The target is the P-type conjugative transfer protein VirB9 from Rickettsiales.

Target sequence: MKYYHKITLCLLALILPNLVSAEELHNPSQQGLKVDSRIKTFVYDESDIYKIVVHKGFQTSIELGSNEEVETISLGAPYAWTITPVGRRIFIKPHEENIHTNMSIITNKRSYQFEVLAKKPSNKIDDRLAYVVRFYYPSNNNNDQ

Starting minibinder sequence: MEYEFRTDNAYMRITRDPDGPITIQSYGYPASLGENVKFRFRLAAEEDLTEEQARRQFEAFID

Predicted structure:
Amino acid sequence: MKYYHKITLCLLALILPNLVSAEELHNPSQQGLKVDSRIKTFVYDESDIYKIVVHKGFQTSIELGSNEEVETISLGAPYAWTITPVGRRIFIKPHEENIHTNMSIITNKRSYQFEVLAKKPSNKIDDRLAYVVRFYYPSNNNNDQ
Amino acid sequence: MEYEFRTDNAYMRITRDPDGPITIQSYGYPASLGENVKFRFRLAAEEDLTEEQARRQFEAFID
């Protein structure tokens, strides 16, 4: 008797995936667009603030320029983040949600200003969600020193 | 402030010199990155980390 209730719940769950499959066929193209939007390429400008959303429990990489290494990071809630620099990449991972902070990254070459919002993962579209952050450096050829 | 965490395959030291920034120095093999990592950087923060907060930094690094 007790085990039949658990079996019934499992059977109900199996039926639900079939209905989801039908809906997936109705809206197939929207999944591909989300992947492209989660790689953010900004044009570097020392006066800009780069606004991004990151998800609790997910890792976001920030790719810096050639031969660039982080020296100092400043942010308002340092205890809520794990930050792992690897060469010219910086991996950040929020441990908490609903954190809104600025973040300054100072490197051997440049400084960067970010506005970062850590959120719980959801299916809502957010233009600022970033898994990878990259930069285009307009004066990179003039900045070979 | 000074915290030091060590396992067989990972290390993290978190210190603050008087009136200075926090320095985080680490090496190890974080599973999420799949490669050996060694780094040192300064964290400009007014407050020291508690031991629990510092341990969370290390545990999240190696996970």

All structures and binding effects described here are computed, not measured.

The first design carries L33H, which is predicted to be deleterious. L33 sits in a binder loop and rests against the target's F91. Histidine keeps that contact and also reaches the target's V86, but the salt bridge from binder E35 to target R89 disappears, while binder Q57 gains contacts with target T82 and I83. A more polar side chain may suit this nonpolar spot less well. Leucine stays.

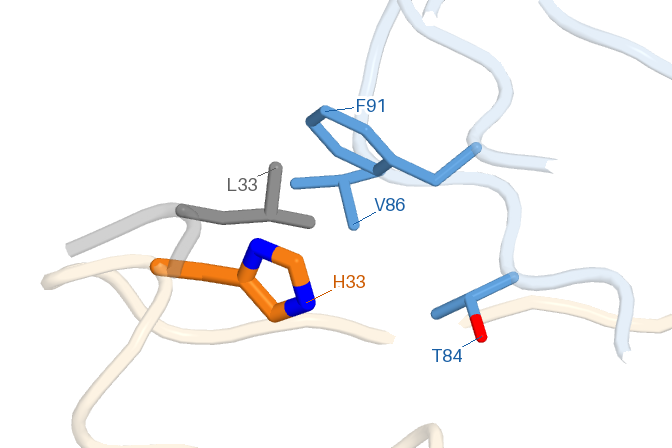
L33H near target T84, V86 and F91, with the old binder laid onto the new pose, the old side chain in gray, the new one in orange and target residues in blue. Throughout, dashed lines are the polar contacts of just the one model drawn; the text goes by what most predictions agree on, which may be fewer bonds.

E35F, on the binder's fourth strand, is predicted to be neutral. It trades the salt bridge with target R89 for a nonpolar contact with target V86. The two may be of similar value, or neither may matter much, and the mutation is not kept.

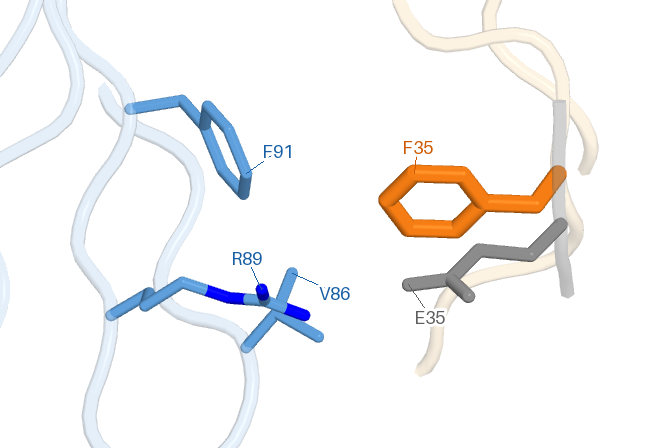
E35F beside target V86, R89 and F91.

Combining V37E and Q53Y gives a large predicted loss. In the starting binder, V37 on the fourth strand meets target V86, and Q53 on the helix lies against target Y79. The variant cannot be placed reliably on the target, so its contacts are unknown. Putting a charge against a valine is a plausible cost, but the bulkier tyrosine could also be responsible.

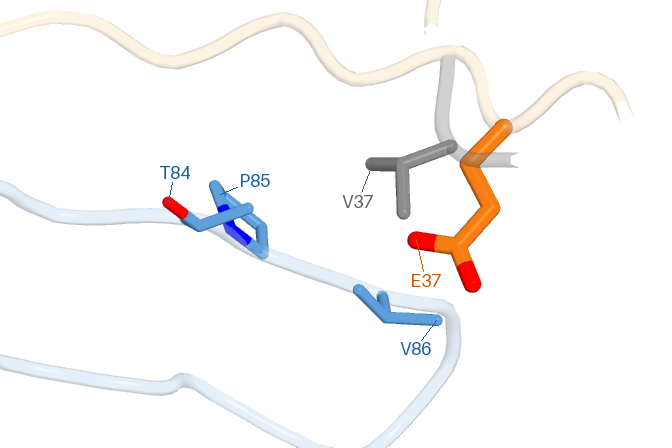
V37E near target T84, P85 and V86, with the variant laid onto the earlier pose.

F41D is predicted to be very damaging. Binder F41 projects from the fourth strand into a hydrophobic patch made of target V70, I73, I83 and P85. With aspartate, no dependable binding arrangement emerges, probably because a short, charged side chain covers little of the patch and is costly to remove from water.

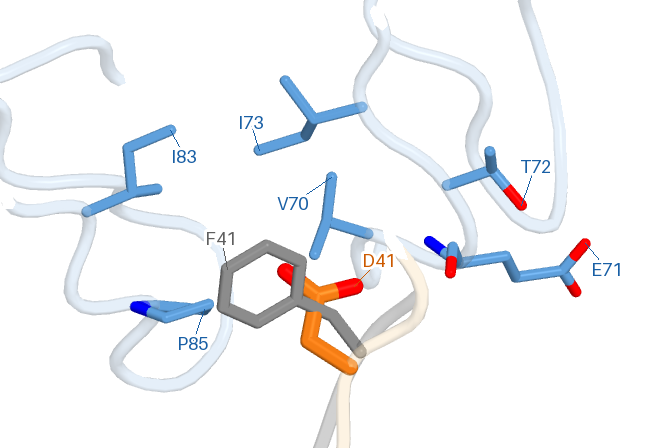
F41D overlaid on the earlier pose, among target residues including V70, I73, I83 and P85.

With F41L, predicted binding is improved. Leucine still touches target I73, I83 and P85, though it no longer reaches V70. Binder R42 also loses its backbone hydrogen bond to target E71, and binder L43 its contact with target P78, so the contacts alone do not explain the gain. Perhaps a smaller hydrophobic group fits the patch more comfortably. This becomes the best design so far.

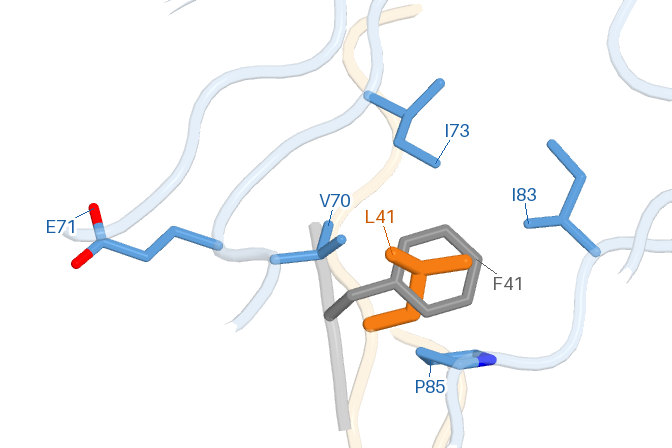
F41L with target V70, E71, I73, I83 and P85.

Adding A44D and D63S is predicted to be beneficial. Binder A44 already pairs backbone to backbone with target I73 and contacts S74. Aspartate retains this and extends the strand pairing to target L75, while binder E47 comes to lie against target P78. At the binder's C-terminus, residue 63 only grazes target K93 before and after. The visible changes point toward position 44, but neither mutation is tested alone. Both are carried forward.

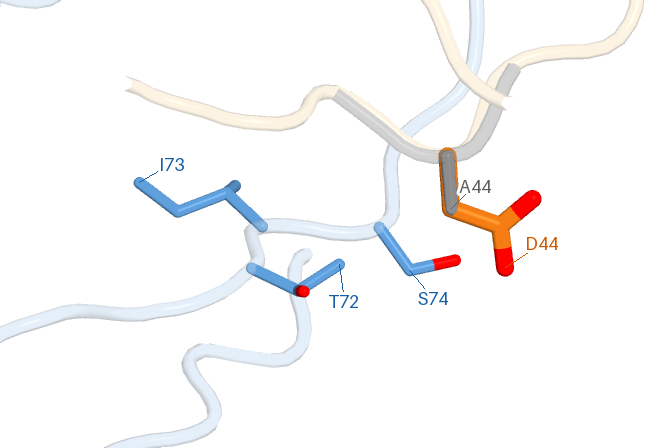
A44D alongside target T72, I73 and S74.

The next design combines L33K, F39D, L41I and D44P, and predicted binding is sharply reduced. The binder shifts on the target. Proline has no backbone NH to donate, and position 44 loses its hydrogen bonds to target I73, S74 and L75. Binder residue 39 gives up target T84, and residue 41 leaves target I73 and I83 for V70, though both still touch P85. Binder K33 adds contacts with target V86 and R89. Disruption of the fourth strand is a likely cause, but no single mutation can be blamed, and none is kept.

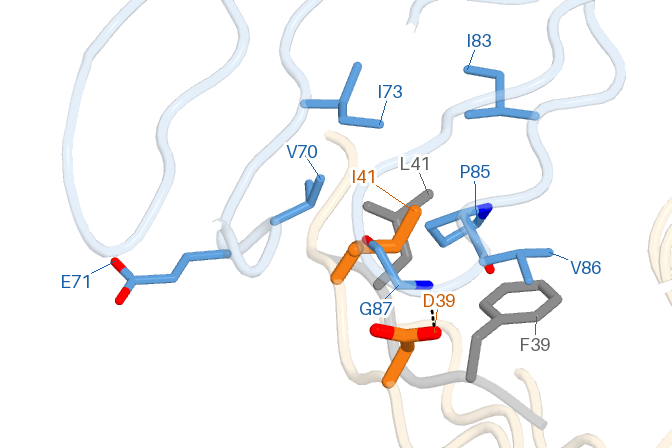
L41I and F39D with target residues including V70, I73, I83, P85 and V86.

F39Y together with A45R is predicted to be very harmful. Both binder positions keep their target partners, T84 and P85 for residue 39 and P78 for residue 45. Nearby, however, binder D44 loses its backbone bond to target L75, and binder R42 and E47 no longer rest on target T72 and P78, respectively. Either the added hydroxyl or the long arginine may disturb how the strand lies.

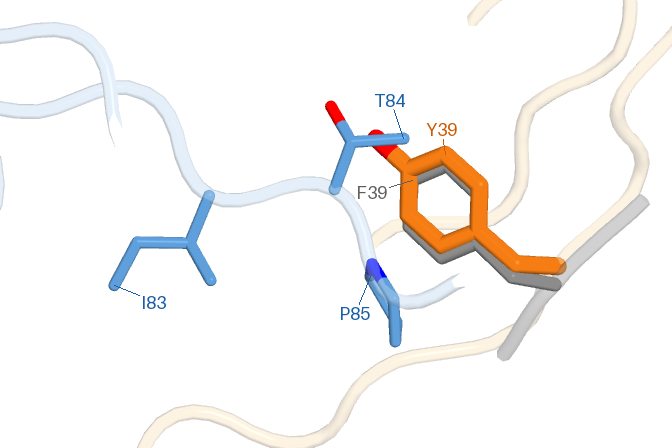
F39Y next to target I83, T84 and P85.

D17Q leaves predicted binding essentially unchanged. This position on the binder's second strand has no lasting contact with the target as either residue, which would explain why removing the charge matters little. The best design so far keeps D17.

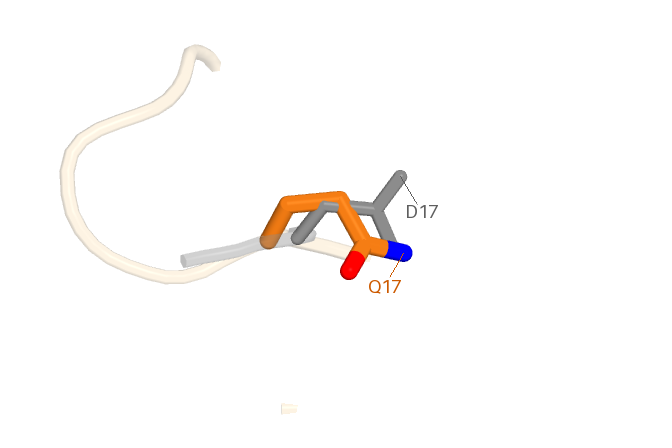
D17Q, with no target residue close enough to be drawn.

A design with N36D, V37I, L41F and R56K shows a large predicted loss. On the binder helix, R56 hydrogen bonds to the backbone of target Y79 and leans on H95, whereas lysine merely brushes target T82. Hydrogen bonds from the helix to target T82 and K93 also go, as does the contact of binder E47 with target P78. Binder residues 37 and 41 keep their partners, and 36 stays out of contact. A loosened helix may contribute, but this design also undoes the favorable F41L, so the cause is uncertain.

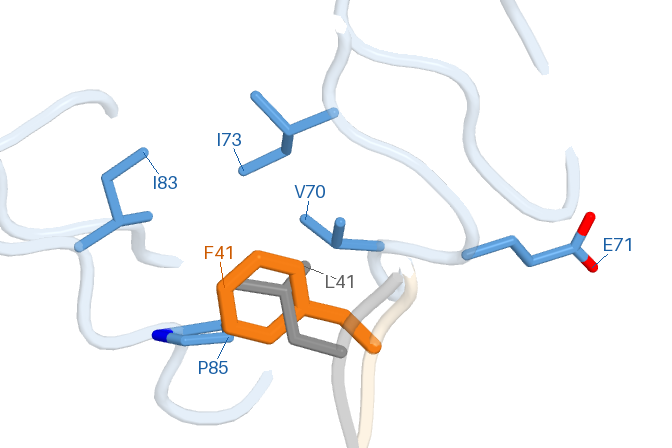
L41F near target V70, E71, I73, I83 and P85, with the old binder laid onto the new pose.

P21F, P30T, Q57N and A60G are together predicted to be advantageous. On the binder's third strand, F21 reaches target T72, which proline did not, while residue 30 remains out of contact. On the helix, N57 still hydrogen bonds to target T82 but lacks glutamine's bonds to the backbone of target P78 and W81. G60 keeps its backbone bond to target K93 and loses alanine's contact with T82, and binder R56 now lies against target E96. The new contacts may outweigh those lost, although the credit cannot be divided. All four mutations join the best design so far.

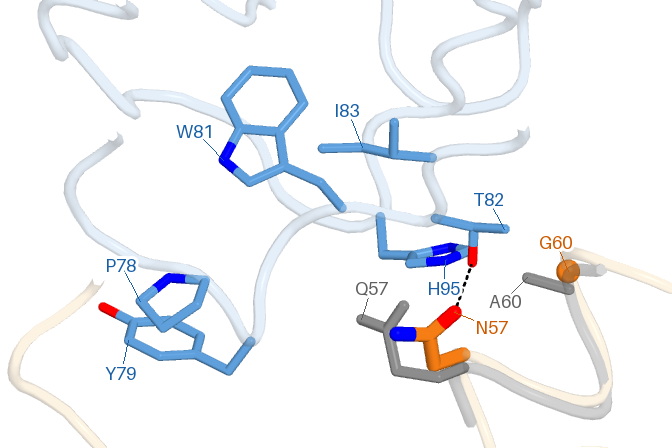
Q57N and A60G with target residues including P78, W81, T82 and H95.

F21Y is predicted to be tolerated, with no clear change. Tyrosine sits against target T72 as phenylalanine does, suggesting that the ring supplies the contact and the hydroxyl adds little. F21 is retained.

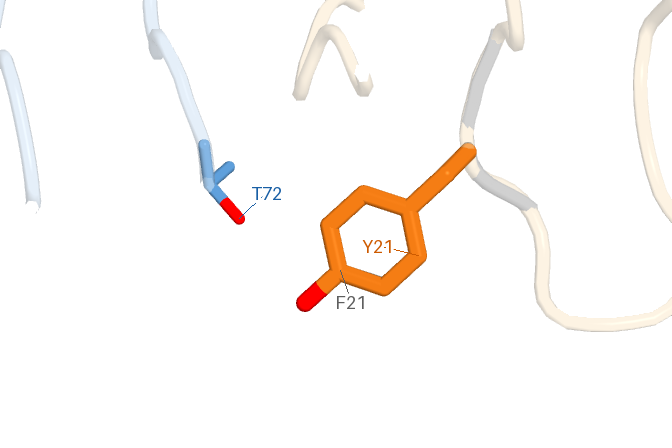
F21Y beside target T72.

Predicted binding is greatly reduced by L41I with E47F. Isoleucine touches target V70, I73 and P85 but, as in the earlier design containing it, misses I83. In the binder loop, F47 fails to keep glutamate's contact with target P78. Binder L43 also leaves target I73, and hydrogen bonds to target S74 and T82 are lost. Branching next to the backbone may make isoleucine a poorer fit than leucine, though it is never tested alone.

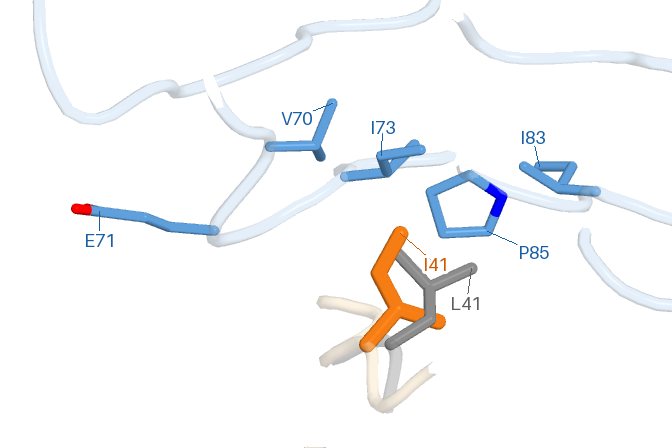
L41I among target V70, E71, I73, I83 and P85.

Pairing L33F with F39D is predicted to be strongly deleterious. Beforehand, binder L33 covers target F91 and binder F39 covers target T84 and P85. Afterwards, the modelled complex is too uncertain to read. Replacing an interface ring with a charged group is a reasonable suspect, since both designs containing F39D fare badly, but extra bulk at position 33 may also count.

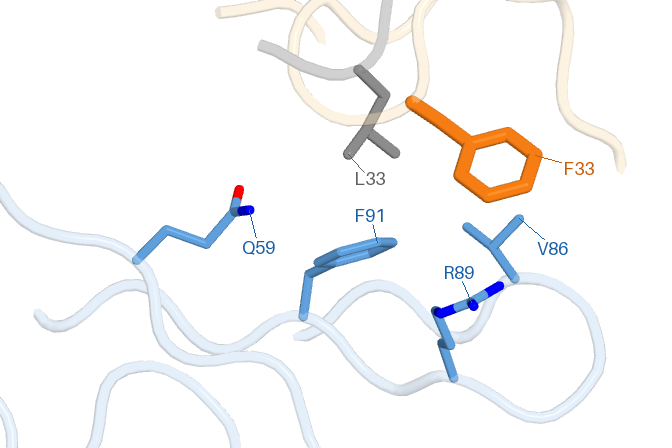
L33F with target Q59, V86, R89 and F91.

L33N, E35F, D44S and R56W together bring a large predicted loss. Binder W56 still meets target H95 but gives up arginine's salt bridge to E96 and hydrogen bond to the Y79 backbone. Binder S44 preserves the strand pairing with target I73 and L75, yet no longer hydrogen bonds to S74. Binder N33 stays on target F91 and bonds to Q59 as binder S32 lets go of it, and F35 only skims F91. The lost polar contacts offer an explanation, without singling out one mutation.

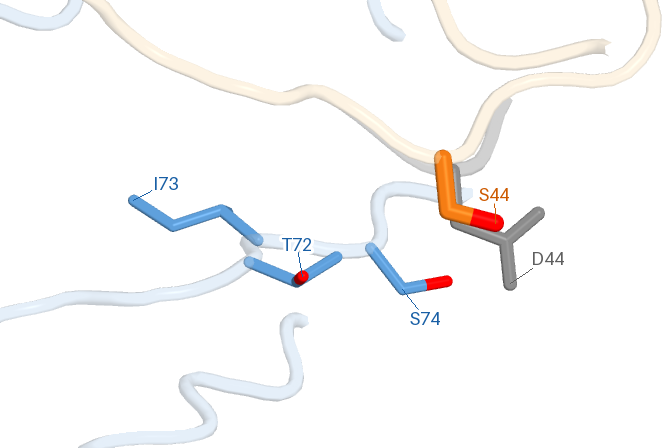
D44S alongside target T72, I73 and S74.

F61Y alone is predicted to be highly damaging. Either ring at this binder helix position lies against target T84. With tyrosine, hydrogen bonds from binder S32 and S63 to target K93 are lost, and binder N57 trades a bond to target T82 for one to the W81 backbone. The site may have no room or partner for a hydroxyl, forcing its surroundings to adjust. Phenylalanine stays.

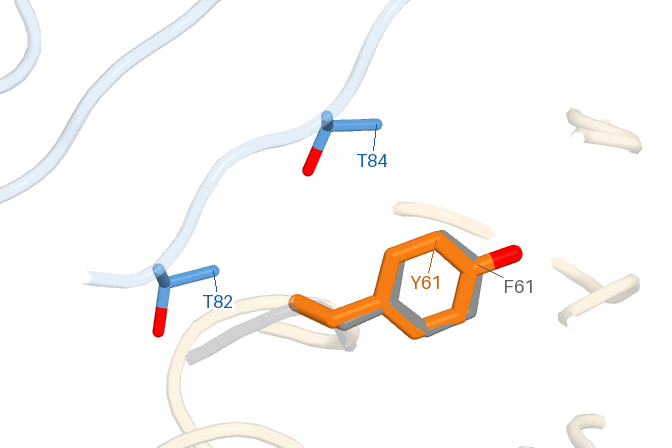
F61Y near target T82 and T84.

With S32L, D44F, E47L and F61T, predicted binding is severely reduced. In the best design so far, these binder positions engage the target at Q59 and K93 (S32), I73 through L75 (D44), P78 (E47) and T84 (F61). The variant has no trustworthy placement from which to read new contacts. Making three polar residues hydrophobic while removing an aromatic ring probably disturbs too much of the interface, and these mutations are dropped.

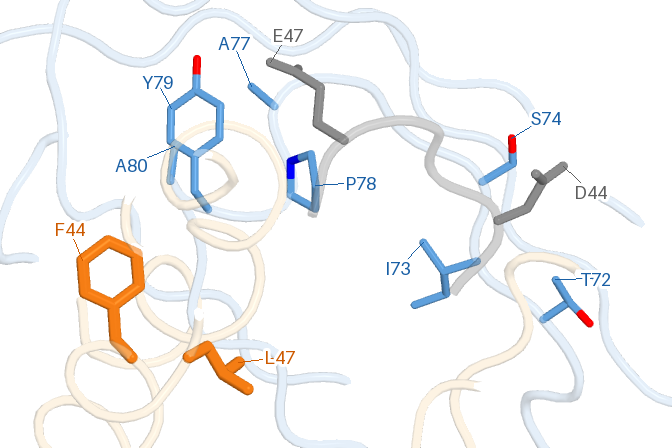
D44F and E47L laid onto the earlier pose, near target residues including I73, S74, P78 and Y79.

The best design overall carries P21F, P30T, F41L, A44D, Q57N, A60G and D63S. Its predicted binding is greatly improved over the start, and its interface is modelled with confidence.

Final sequence: MEYEFRTDNAYMRITRDPDGFITIQSYGYTASLGENVKFRLRLDAEEDLTEEQARRNFEGFIS

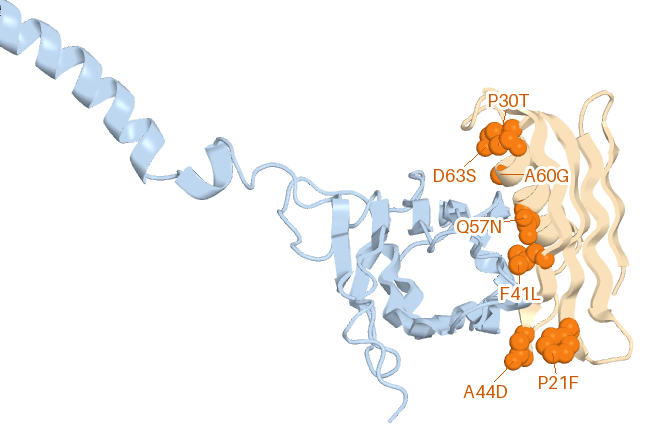
The whole final complex, with the target in pale blue, the binder in pale orange and side chains that differ from the start as orange spheres.

The predictions favor a binder whose fourth strand pairs with the target backbone at I73 and L75 and presents nonpolar side chains to the neighboring surface. The clearest preference is at binder position 41, where leucine against target I73, I83 and P85 does better than phenylalanine and far better than aspartate. Binder F39, V37 and L33 continue that cover over target T84, P85, V86 and F91. Aspartate at binder position 44 accompanies extended strand pairing, and an aromatic ring at 21 reaches target T72, though both gains come in combination with other mutations.

On the binder helix, the predictions favor phenylalanine at 61 against target T84 and, less certainly, arginine at 56 to engage target Y79, H95 and E96. Small polar binder residues at 32, 57 and 63 supply hydrogen bonds to target Q59, T82 and K93, while positions 17 and 35 tolerate the single changes tried. The binder mutations most clearly disfavored are F41D, F61Y and, to a lesser degree, L33H. Combined designs also argue against acidic residues at 37 or 39, isoleucine at 41, and proline at 44, where the backbone pairs with the target.